# Nanobody designs against a Ferrimonas marina CENP-V/GFA protein

## The starting design

The starting design was a nanobody (VHH) modelled against a CENP-V/GFA domain-containing protein from Ferrimonas marina. All structures and binding outcomes here were computed predictions, not measurements.

Target sequence: MLISCHCGRVRVRFPHWPKRLTHCNCSICRRYASLWGYFTYSSLEIDGQEHLQTYVWGDRQIAFCHCRHCGCVTHYRPEPDCPDGRAAVNFQMAESAQVADIPVRRFDGADSWRYLD

Starting nanobody: QVQLQESGGGLVQAGGSLRLSCAASGNIYSINDVGWYRQAPGKEREFVAAIPHGGILLYADSVKGRFTISRDNAKNTVYLQMNSLKPEDTAVYYCASPLLDYWGQGTQVTVSS

Backbone model:
Amino acid sequence: MLISCHCGRVRVRFPHWPKRLTHCNCSICRRYASLWGYFTYSSLEIDGQEHLQTYVWGDRQIAFCHCRHCGCVTHYRPEPDCPDGRAAVNFQMAESAQVADIPVRRFDGADSWRYLD
Amino acid sequence: QVQLQESGGGLVQAGGSLRLSCAASGNIYSINDVGWYRQAPGKEREFVAAIPHGGILLYADSVKGRFTISRDNAKNTVYLQMNSLKPEDTAVYYCASPLLDYWGQGTQVTVSS
């Protein structure tokens, strides 16, 4: 399965559609308005990595990646690189029809670290 | 598959301390976003503590100041230090990565008067 940033330069390939998508309300996720699907980082194939810029913040354990040309937040990955670590793909990059049947759940990343629904 | 294994539960007198451990097995070298939850008999599972990415520590109000969550990335382990234990803390304690839907089997903590 393959989705891309708006300009097409960064392409993310993943092994399966996630069973759910996550809308997180934590400080950084709410600013990105992201819609996360979770994977083991080594399960992802990312083309166009030369077009990525990263933002690393806080305890510096994850890197948020965006296309430097179109600004699209594409995914986040472990920092430092850990192939078995958790990654997240931003499914706002998918066409609406591709994700229409995938439930979206709200996660309280700001306070109680649990799904609200 | 990632497995989460709790240990360190047991029987303790009120005012005492326990340290719970949650070890991730398999090829996981980073145990990010693991939290602790508990369930007393006849009650719903409730949040206890978590270490979200960014290093912000989250605690339920009922445990603030008494419980401390920490992690050791070299051991791929998350800890819950429980001090000043009360009978109301009696529950099965679970560690979990809820974003990946991985839950441990639980460890019993019993606090006697």
């Amino acid at each position: 399965m393959l989705i891309s940033c708006h300009c097409g330069r960064v392409r993310v390939r993943f092994p399966h559609w996630p069973k759910r998508l996550t809308h997180c309300n934590c400080s950084i996720c709410r600013r990105y308005a992201s819609l996360w699907g979770y994977f083991t980082y080594s399960s992802l194939e990312i083309d166009g990595q030369e077009h990525l810029q990263t933002y690393v913040w806080g305890d510096r354990q994850i890197a948020f990646c965006h296309c430097r040309h179109c600004g699209c937040v594409t995914h986040y990955r472990p920092e430092p690189d850990c192939p078995d670590g958790r990654a997240a793909v931003n499914f706002q990059m998918a066409e609406s029809a591709q994700v229409a049947d995938i439930p979206v759940r709200r996660f309280d990343g700001a306070d109680s670290w649990r799904y609200l629904d | 598959q990632v497995q989460l294994q709790e240990s360190g539960g047991g029987l303790v007198q009120a005012g005492g301390s326990l340290r719970l451990s949650c070890a991730a097995s398999g090829n996981i070298y980073s145990i990010n976003d693991v939290g602790w939850y508990r369930q007393a008999p006849g009650k719903e599972r409730e949040f206890v503590a978590a270490i979200p990415h960014g290093g912000i520590l989250l605690y339920a109000d009922s445990v603030k100041g008494r419980f401390t969550i920490s992690r050791d990335n070299a051991k791929n382990t998350v800890y819950l230090q429980m001090n000043s234990l009360k009978p109301e803390d009696t529950a099965v304690y679970y560690c979990a990565s809820p974003l990946l839907d991985y839950w441990g089997q639980g460890t019993q903590v019993t606090v006697s008067s």

Residues are numbered sequentially along each chain, not by an antibody scheme.

The nanobody gathered around target W113, which met binder D33 in CDR1, A50, P52 and L58 in CDR2, P98 and L99 in CDR3, and framework residues Y37 and F47. The backbone of binder G54 and G55 hydrogen-bonded to target D59. Salt bridges joined binder R71 to that same aspartate and binder D33 to target R86. In CDR3, binder L99 also lay against target Y38, F107 and Y115. All mutations below were in the binder.

## Design 1: A50S, G54L, G55E

The predicted binding outcome for A50S, G54L and G55E, compared with the starting design, was a large loss. The complex could not be placed reliably. In CDR2, A50 had rested against target W113, and both glycines had bonded to target D59. Side chains may have strained the glycine turn, and glutamate may have repelled the aspartate, but the mutations were not tested separately.

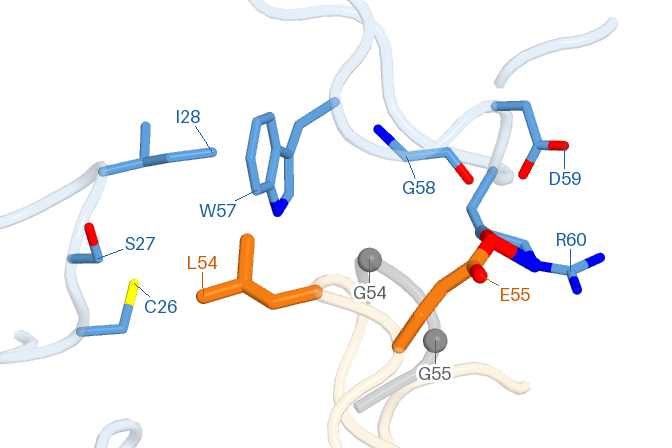
G54L and G55E near target W57, G58 and D59, with old side chains in gray, new ones in orange and target residues in blue. Each close-up shows one of several predicted models, with close polar atoms joined by dashes; the text follows the consensus of the predictions, so the two can differ.

## Design 2: P52A

The model suggested that P52A left affinity much higher than before. Alanine kept this CDR2 position's contact with target W113. Next door, binder H53 gained contact with target W57, while binder L99 lost its backbone hydrogen bond to target R20. Removing the proline ring may have let CDR2 settle more comfortably. This became the best design so far.

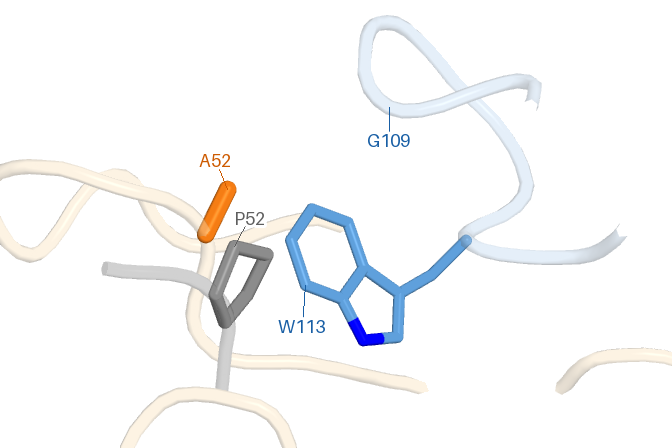
P52A with target G109 and W113.

## Design 3: I51L, G55T, L58V

The I51L, G55T, L58V variant's predicted affinity was far lower than that of the best design so far. No dependable binding pose emerged. In CDR2, I51 had only grazed target W113, G55 had bonded to target D59, and L58 had covered target A110, D111 and W113. A branched residue in the turn or a shorter one at position 58 could each have been responsible.

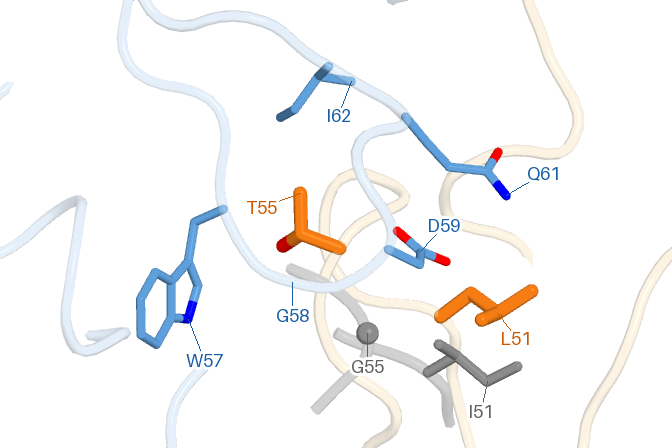
G55T and I51L with target W57, D59, Q61 and I62.

## Design 4: G54V, L99W, D101E

The modelled effect of G54V, L99W and D101E on binding was a large reduction. The pose again became uncertain. G54 had shared a backbone hydrogen bond with target D59, while in CDR3, L99 had met target Y38 and F107 and D101 had brushed target R20. Valine may have distorted the turn, or tryptophan may have been too bulky.

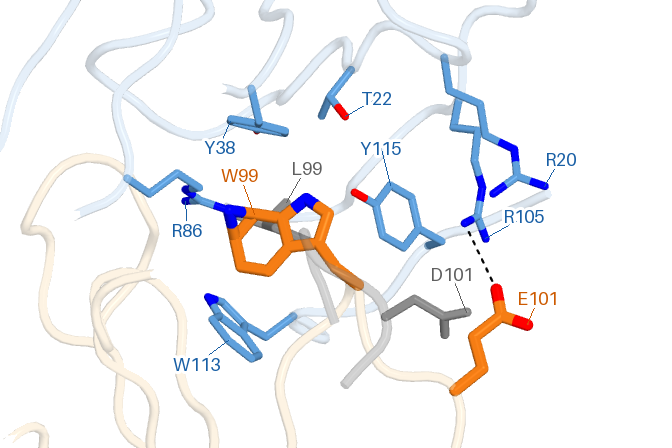
L99W and D101E with target R20, Y38, W113 and Y115.

## Design 5: I28V

The I28V variant was predicted to keep about the affinity of the best design so far. Neither residue made a lasting target contact from this CDR1 position, so trimming a methyl group probably mattered little. Isoleucine stayed.

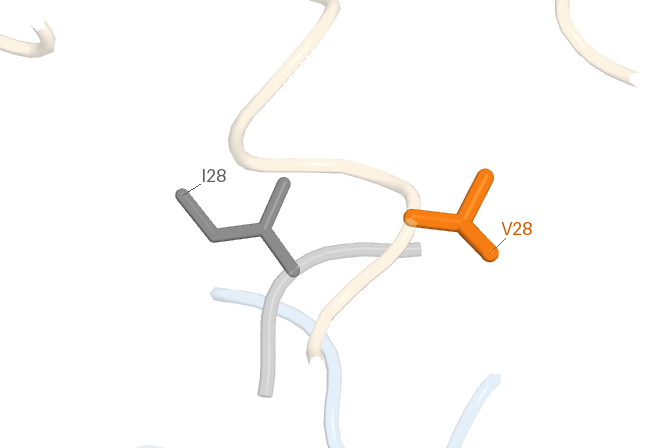
I28V with the old binder laid onto the new pose and no target residue close enough to draw.

## Design 6: L99P

Against the best design so far, the computed binding outcome for L99P was a gain. Proline kept the contact with target Y38 but gave up target F107. Binder P98 gained a backbone hydrogen bond to target R86, binder L100 traded R86 for target Y115, and binder H53 reached target F64. Hydrogen bonds from binder D33 to target W113 and binder N73 to target Q61 disappeared.

Consecutive prolines restrict a backbone and may have held CDR3 in a shape suited to this surface. L99P was carried forward alongside P52A.

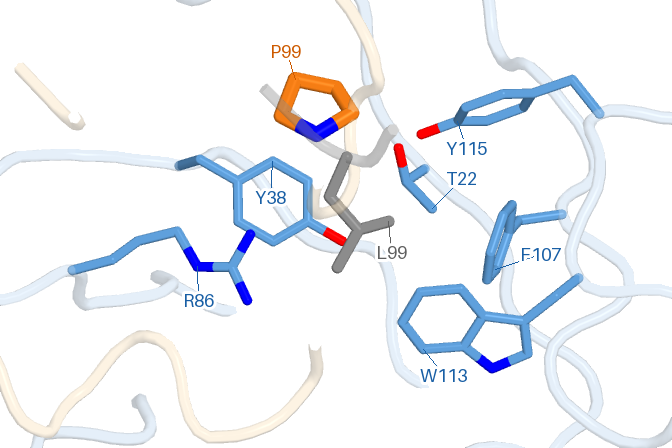
L99P with target Y38, R86, F107 and Y115.

## Design 7: I28V

The model suggested that I28V, on this new background, left affinity roughly where it was. Binder I28 now touched target D84. Valine kept that contact and added target C82, and binder S30 reached target Q61. These peripheral additions brought no clear benefit, and the mutation was not kept.

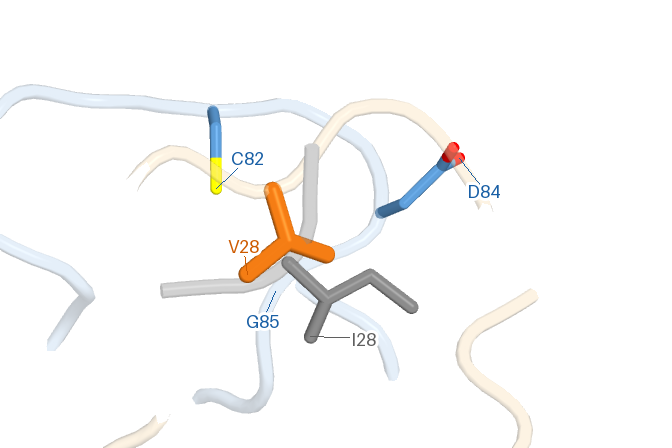
I28V with target C82, D84 and G85.

## Design 8: N32Y, H53M, I56R

The N32Y, H53M, I56R variant's predicted affinity was higher than that of the best design so far. In CDR1, N32 had touched target Q61 and I62. Tyrosine kept both, extended to target Y76, P78 and R86, and hydrogen-bonded to R86, including its backbone.

In CDR2, methionine took over histidine's contacts with target W57, I62, F64 and Y76, a largely hydrophobic patch that plausibly suited a flexible nonpolar side chain. I56 had made no steady contact, whereas arginine bonded to the backbone of target A110. Binder L58 lost touch with A110, binder P98 lay against target R86, and the backbone of binder P99 bonded to target Y115. No single mutation could be credited, and all three were carried forward.

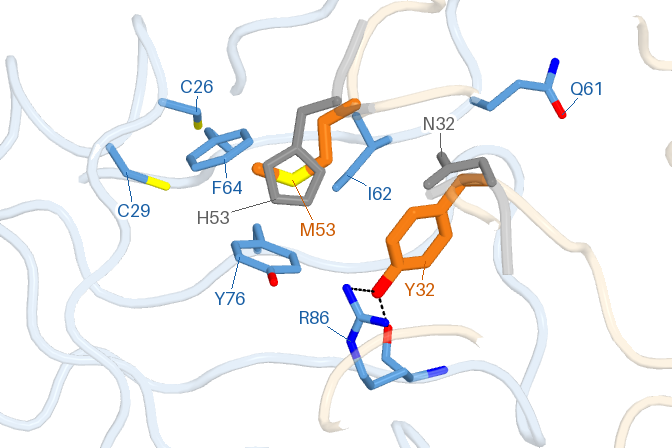
H53M and N32Y with target Q61, I62, F64, Y76 and R86.

## Design 9: D101E

The predicted effect of D101E on binding, judged against the best design so far, was neutral. Both acids formed a salt bridge from CDR3 to target R20, whose flexible side chain could presumably accommodate either length. Aspartate was retained.

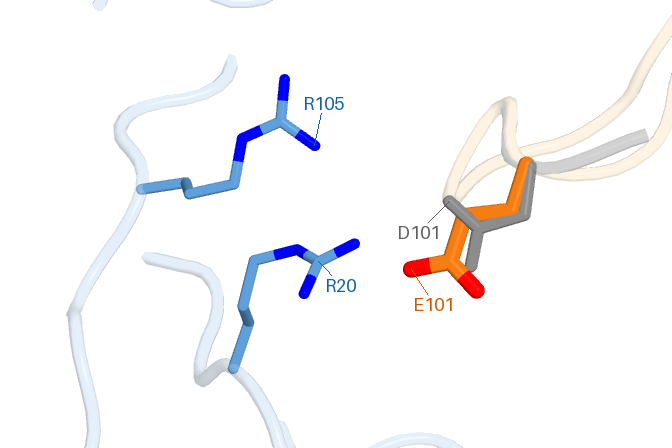
D101E with target R20 and R105.

## Design 10: V34T, P98F, P99F

The V34T, P98F, P99F variant was predicted to lose much of its affinity. Position 34 in CDR1 only grazed target W113 with either residue. P98 had contacted target R86, F107 and W113, whereas F98 met target Y38 and R86 and lacked the backbone bond to R86. F99 kept proline's contacts and added target F107.

Binder N27 picked up target D84 and G85, but binder Y32 lost contact with target R86 and binder D33 lost its salt bridge to it. The bulky rings may have disturbed the fit around that arginine, though V34T could also have contributed.

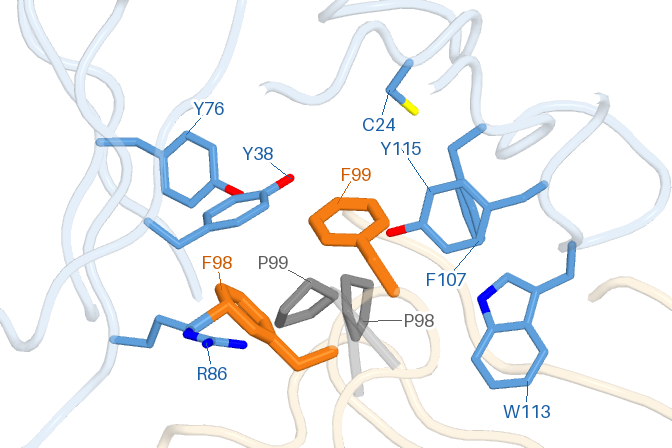
P99F and P98F with target Y38, R86, F107 and W113.

## Design 11: P99L

The predicted binding outcome for P99L, compared with the best design so far, was a loss. Leucine regained target F107 but lost the backbone bond to target Y115. Binder Y32 let go of target Y76 and P78 and lost a hydrogen bond to target R86. Gains elsewhere, including the restored bond from binder D33 to target W113, did not compensate. Proline had now been favored over leucine on two backgrounds, suggesting that loop shape mattered more here than reaching F107.

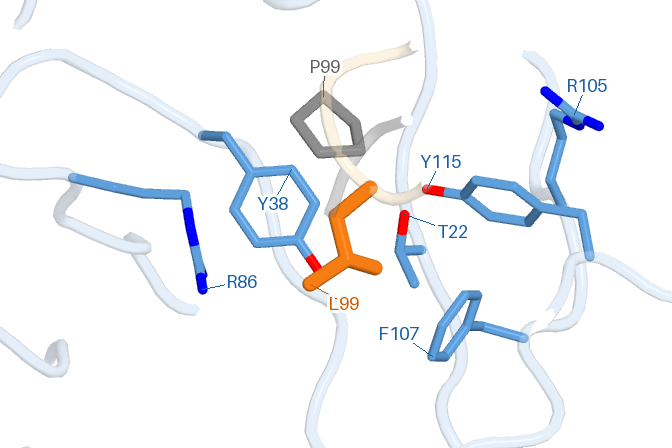
P99L with target Y38, F107 and Y115.

## Design 12: Y29L, Y32L, G55L

The model suggested that Y29L, Y32L and G55L left affinity far lower than before. It found no trustworthy arrangement of the complex. The mutations removed the CDR1 rings that had lain against target C82 and the surface around target R86, and put a side chain on a glycine that had bonded to target D59. Any of these could have mattered.

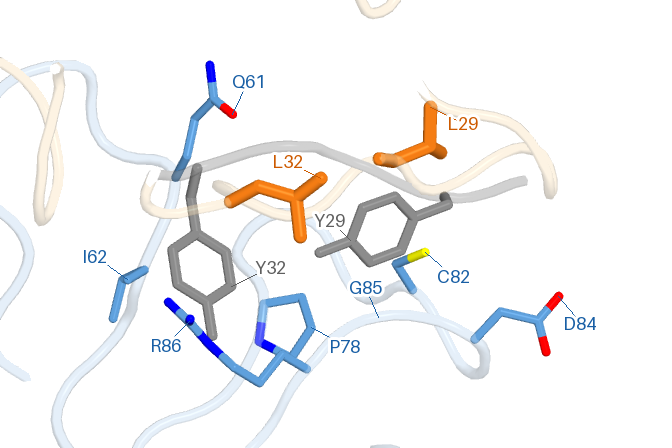
Y32L and Y29L with target Q61, I62, P78, C82 and R86.

## Design 13: I28V

The I28V variant's computed affinity was about the same as that of the best design so far. This time valine lost isoleucine's contact with target D84 and only skimmed target C82, while binder P98 stopped resting against target R86. The position again seemed indifferent to the swap, and isoleucine remained.

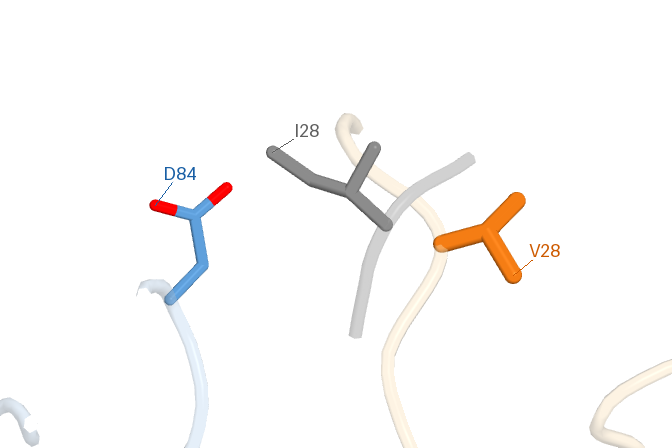
I28V with target D84.

## Design 14: I51V

The modelled effect of I51V on binding was neutral. This CDR2 isoleucine had marginal contact with target D59 and W113, and valine had it only with W113. A similar branched side chain apparently sufficed at a position so lightly involved. The mutation was not adopted.

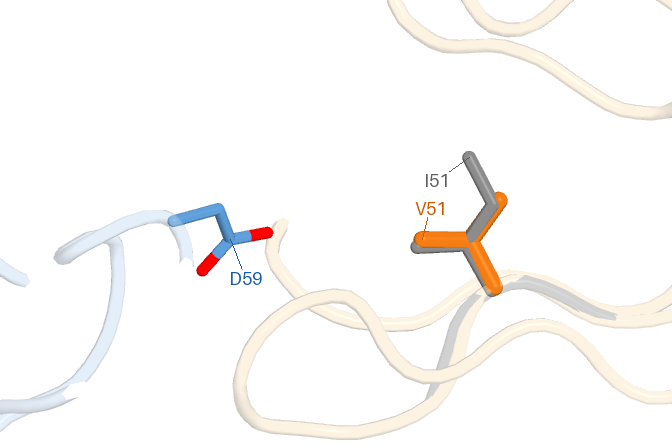
I51V with target D59.

## Design 15: Y32F

The Y32F variant was predicted to keep about the affinity of the best design so far. Phenylalanine still covered target Q61, I62, Y76, P78 and R86 but made no hydrogen bonds to R86. This suggested that the ring's fit mattered more than the hydroxyl, and that losing those bonds probably did not by itself explain earlier losses. Tyrosine was kept.

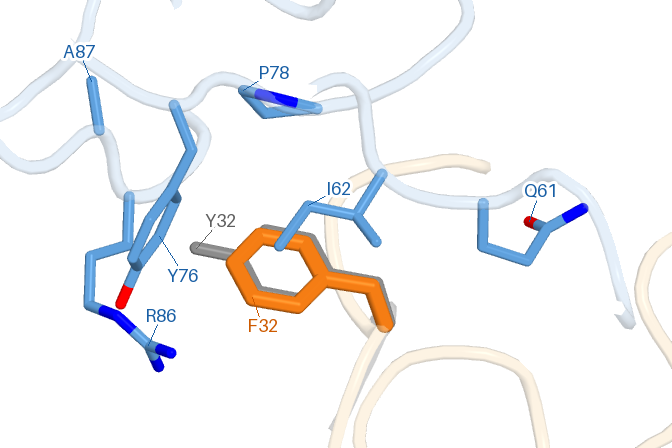
Y32F with target Q61, I62, Y76, P78 and R86.

## Design 16: V34W

The predicted binding outcome for V34W, against the best design so far, was a large loss. Like valine, tryptophan hardly reached target W113. However, binder A52 lost W113, binder M53 lost target W57, and binder Y32 lost a hydrogen bond to target R86. Binder Y37, P99 and L100 gained contacts with target W113, F107 and Y38, respectively. Position 34 usually points into a nanobody's core, so the large ring may have displaced the loops from within.

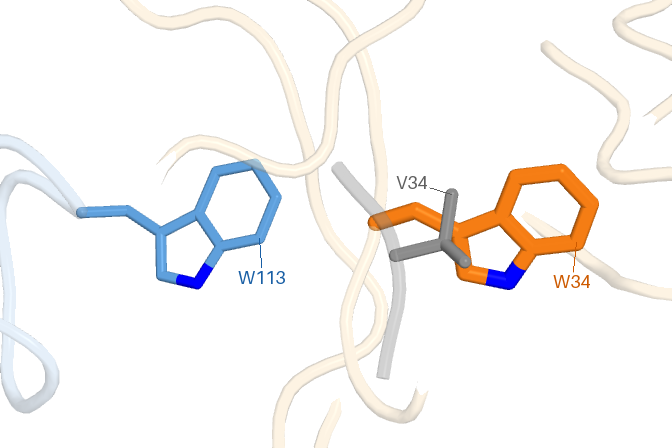
V34W with target W113.

## Design 17: S30I

The model suggested that S30I left affinity essentially unchanged. Both serine and isoleucine touched target C82 from CDR1, and binder P98 stopped lying against target R86. The extra hydrophobic bulk found no new partner, and serine stayed.

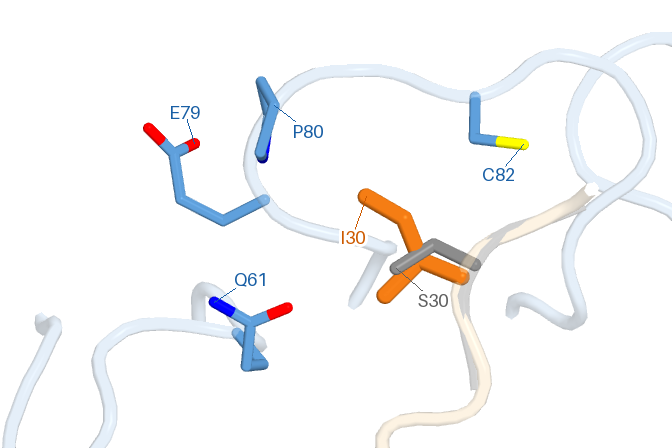
S30I with target Q61, P80 and C82.

## Design 18: Y29L

The Y29L variant's predicted affinity was far lower than that of the best design so far. Tyrosine had rested against target C82, whereas leucine made only glancing contact with C82 and target Q61. Binder Y37 gained contact with target W113, and binder M53 with target C29. These modest changes did not explain the size of the loss, although the tyrosine may also have supported the shape of CDR1. Y29L alone could have accounted for the result in design 12.

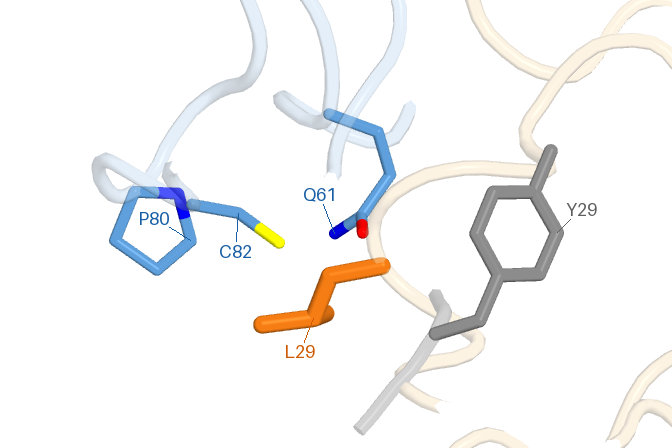
Y29L with target Q61, P80 and C82, with the old binder laid onto the new pose.

## Design 19: Y29F, M53P, P98F

The computed effect of Y29F, M53P and P98F on binding was a large reduction. No reliable pose remained. Y29 had met target C82, M53 the patch around target W57 and F64, and P98 target R86, F107 and W113. Proline may have bent CDR2 unfavorably, and P98F had also appeared in the much poorer design 10. The separate effect of Y29F stayed unknown.

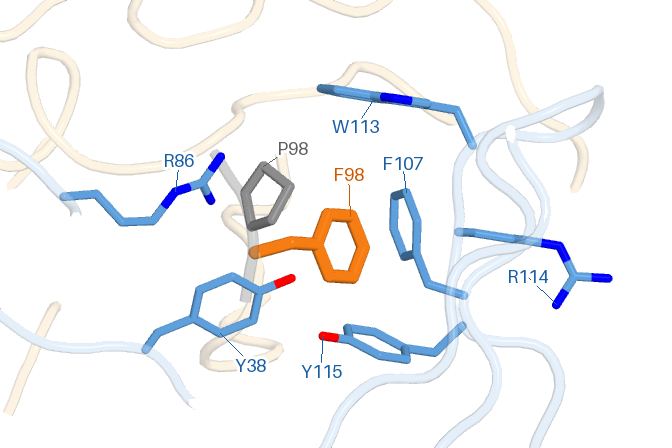
P98F with target Y38, R86, F107 and W113.

## The final design

The best overall was design 8, carrying N32Y, P52A, H53M, I56R and L99P. It was predicted to bind far better than the starting nanobody, with a confidently modelled interface.

Final nanobody: QVQLQESGGGLVQAGGSLRLSCAASGNIYSIYDVGWYRQAPGKEREFVAAIAMGGRLLYADSVKGRFTISRDNAKNTVYLQMNSLKPEDTAVYYCASPPLDYWGQGTQVTVSS

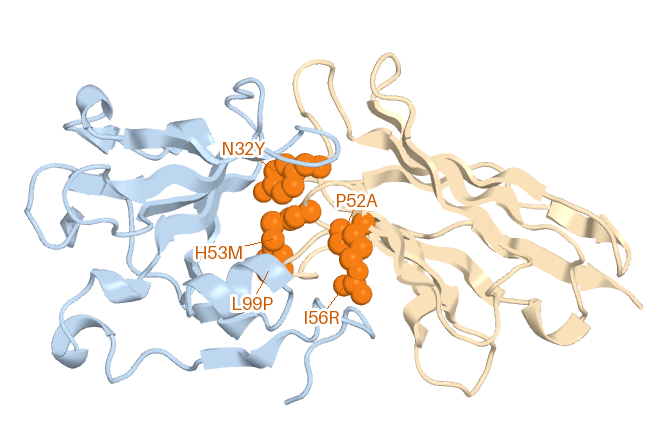
The whole final complex, with the target in pale blue, the binder in pale orange and side chains that differ from the start as orange spheres.

## What the target wants from a binder

The predictions favored a close enclosure of target W113 by binder D33, Y37, F47, A50, A52, L58 and P98. Alanine was much preferred to proline at binder position 52, and proline to leucine at 99, beside target Y38 and Y115.

The favored design also placed an aromatic ring at binder position 32 against target Y76, P78 and R86, with tyrosine and phenylalanine serving about equally. It had methionine at 53 on the hydrophobic patch of target W57, I62 and F64, and arginine at 56 reaching the backbone of target A110. These three were gained only as a set. Salt bridges paired binder D33, R71 and D101 with target R86, D59 and R20, respectively, and either acid served at 101.

The clearest changes to avoid were leucine in place of binder Y29 and tryptophan in place of binder V34. Every design that replaced binder G54 or G55 beside target D59, or put phenylalanine at binder position 98, was also predicted to bind far worse, though always with other mutations present. Valine at binder position 28 or 51 and isoleucine at 30 were tolerated without predicted benefit.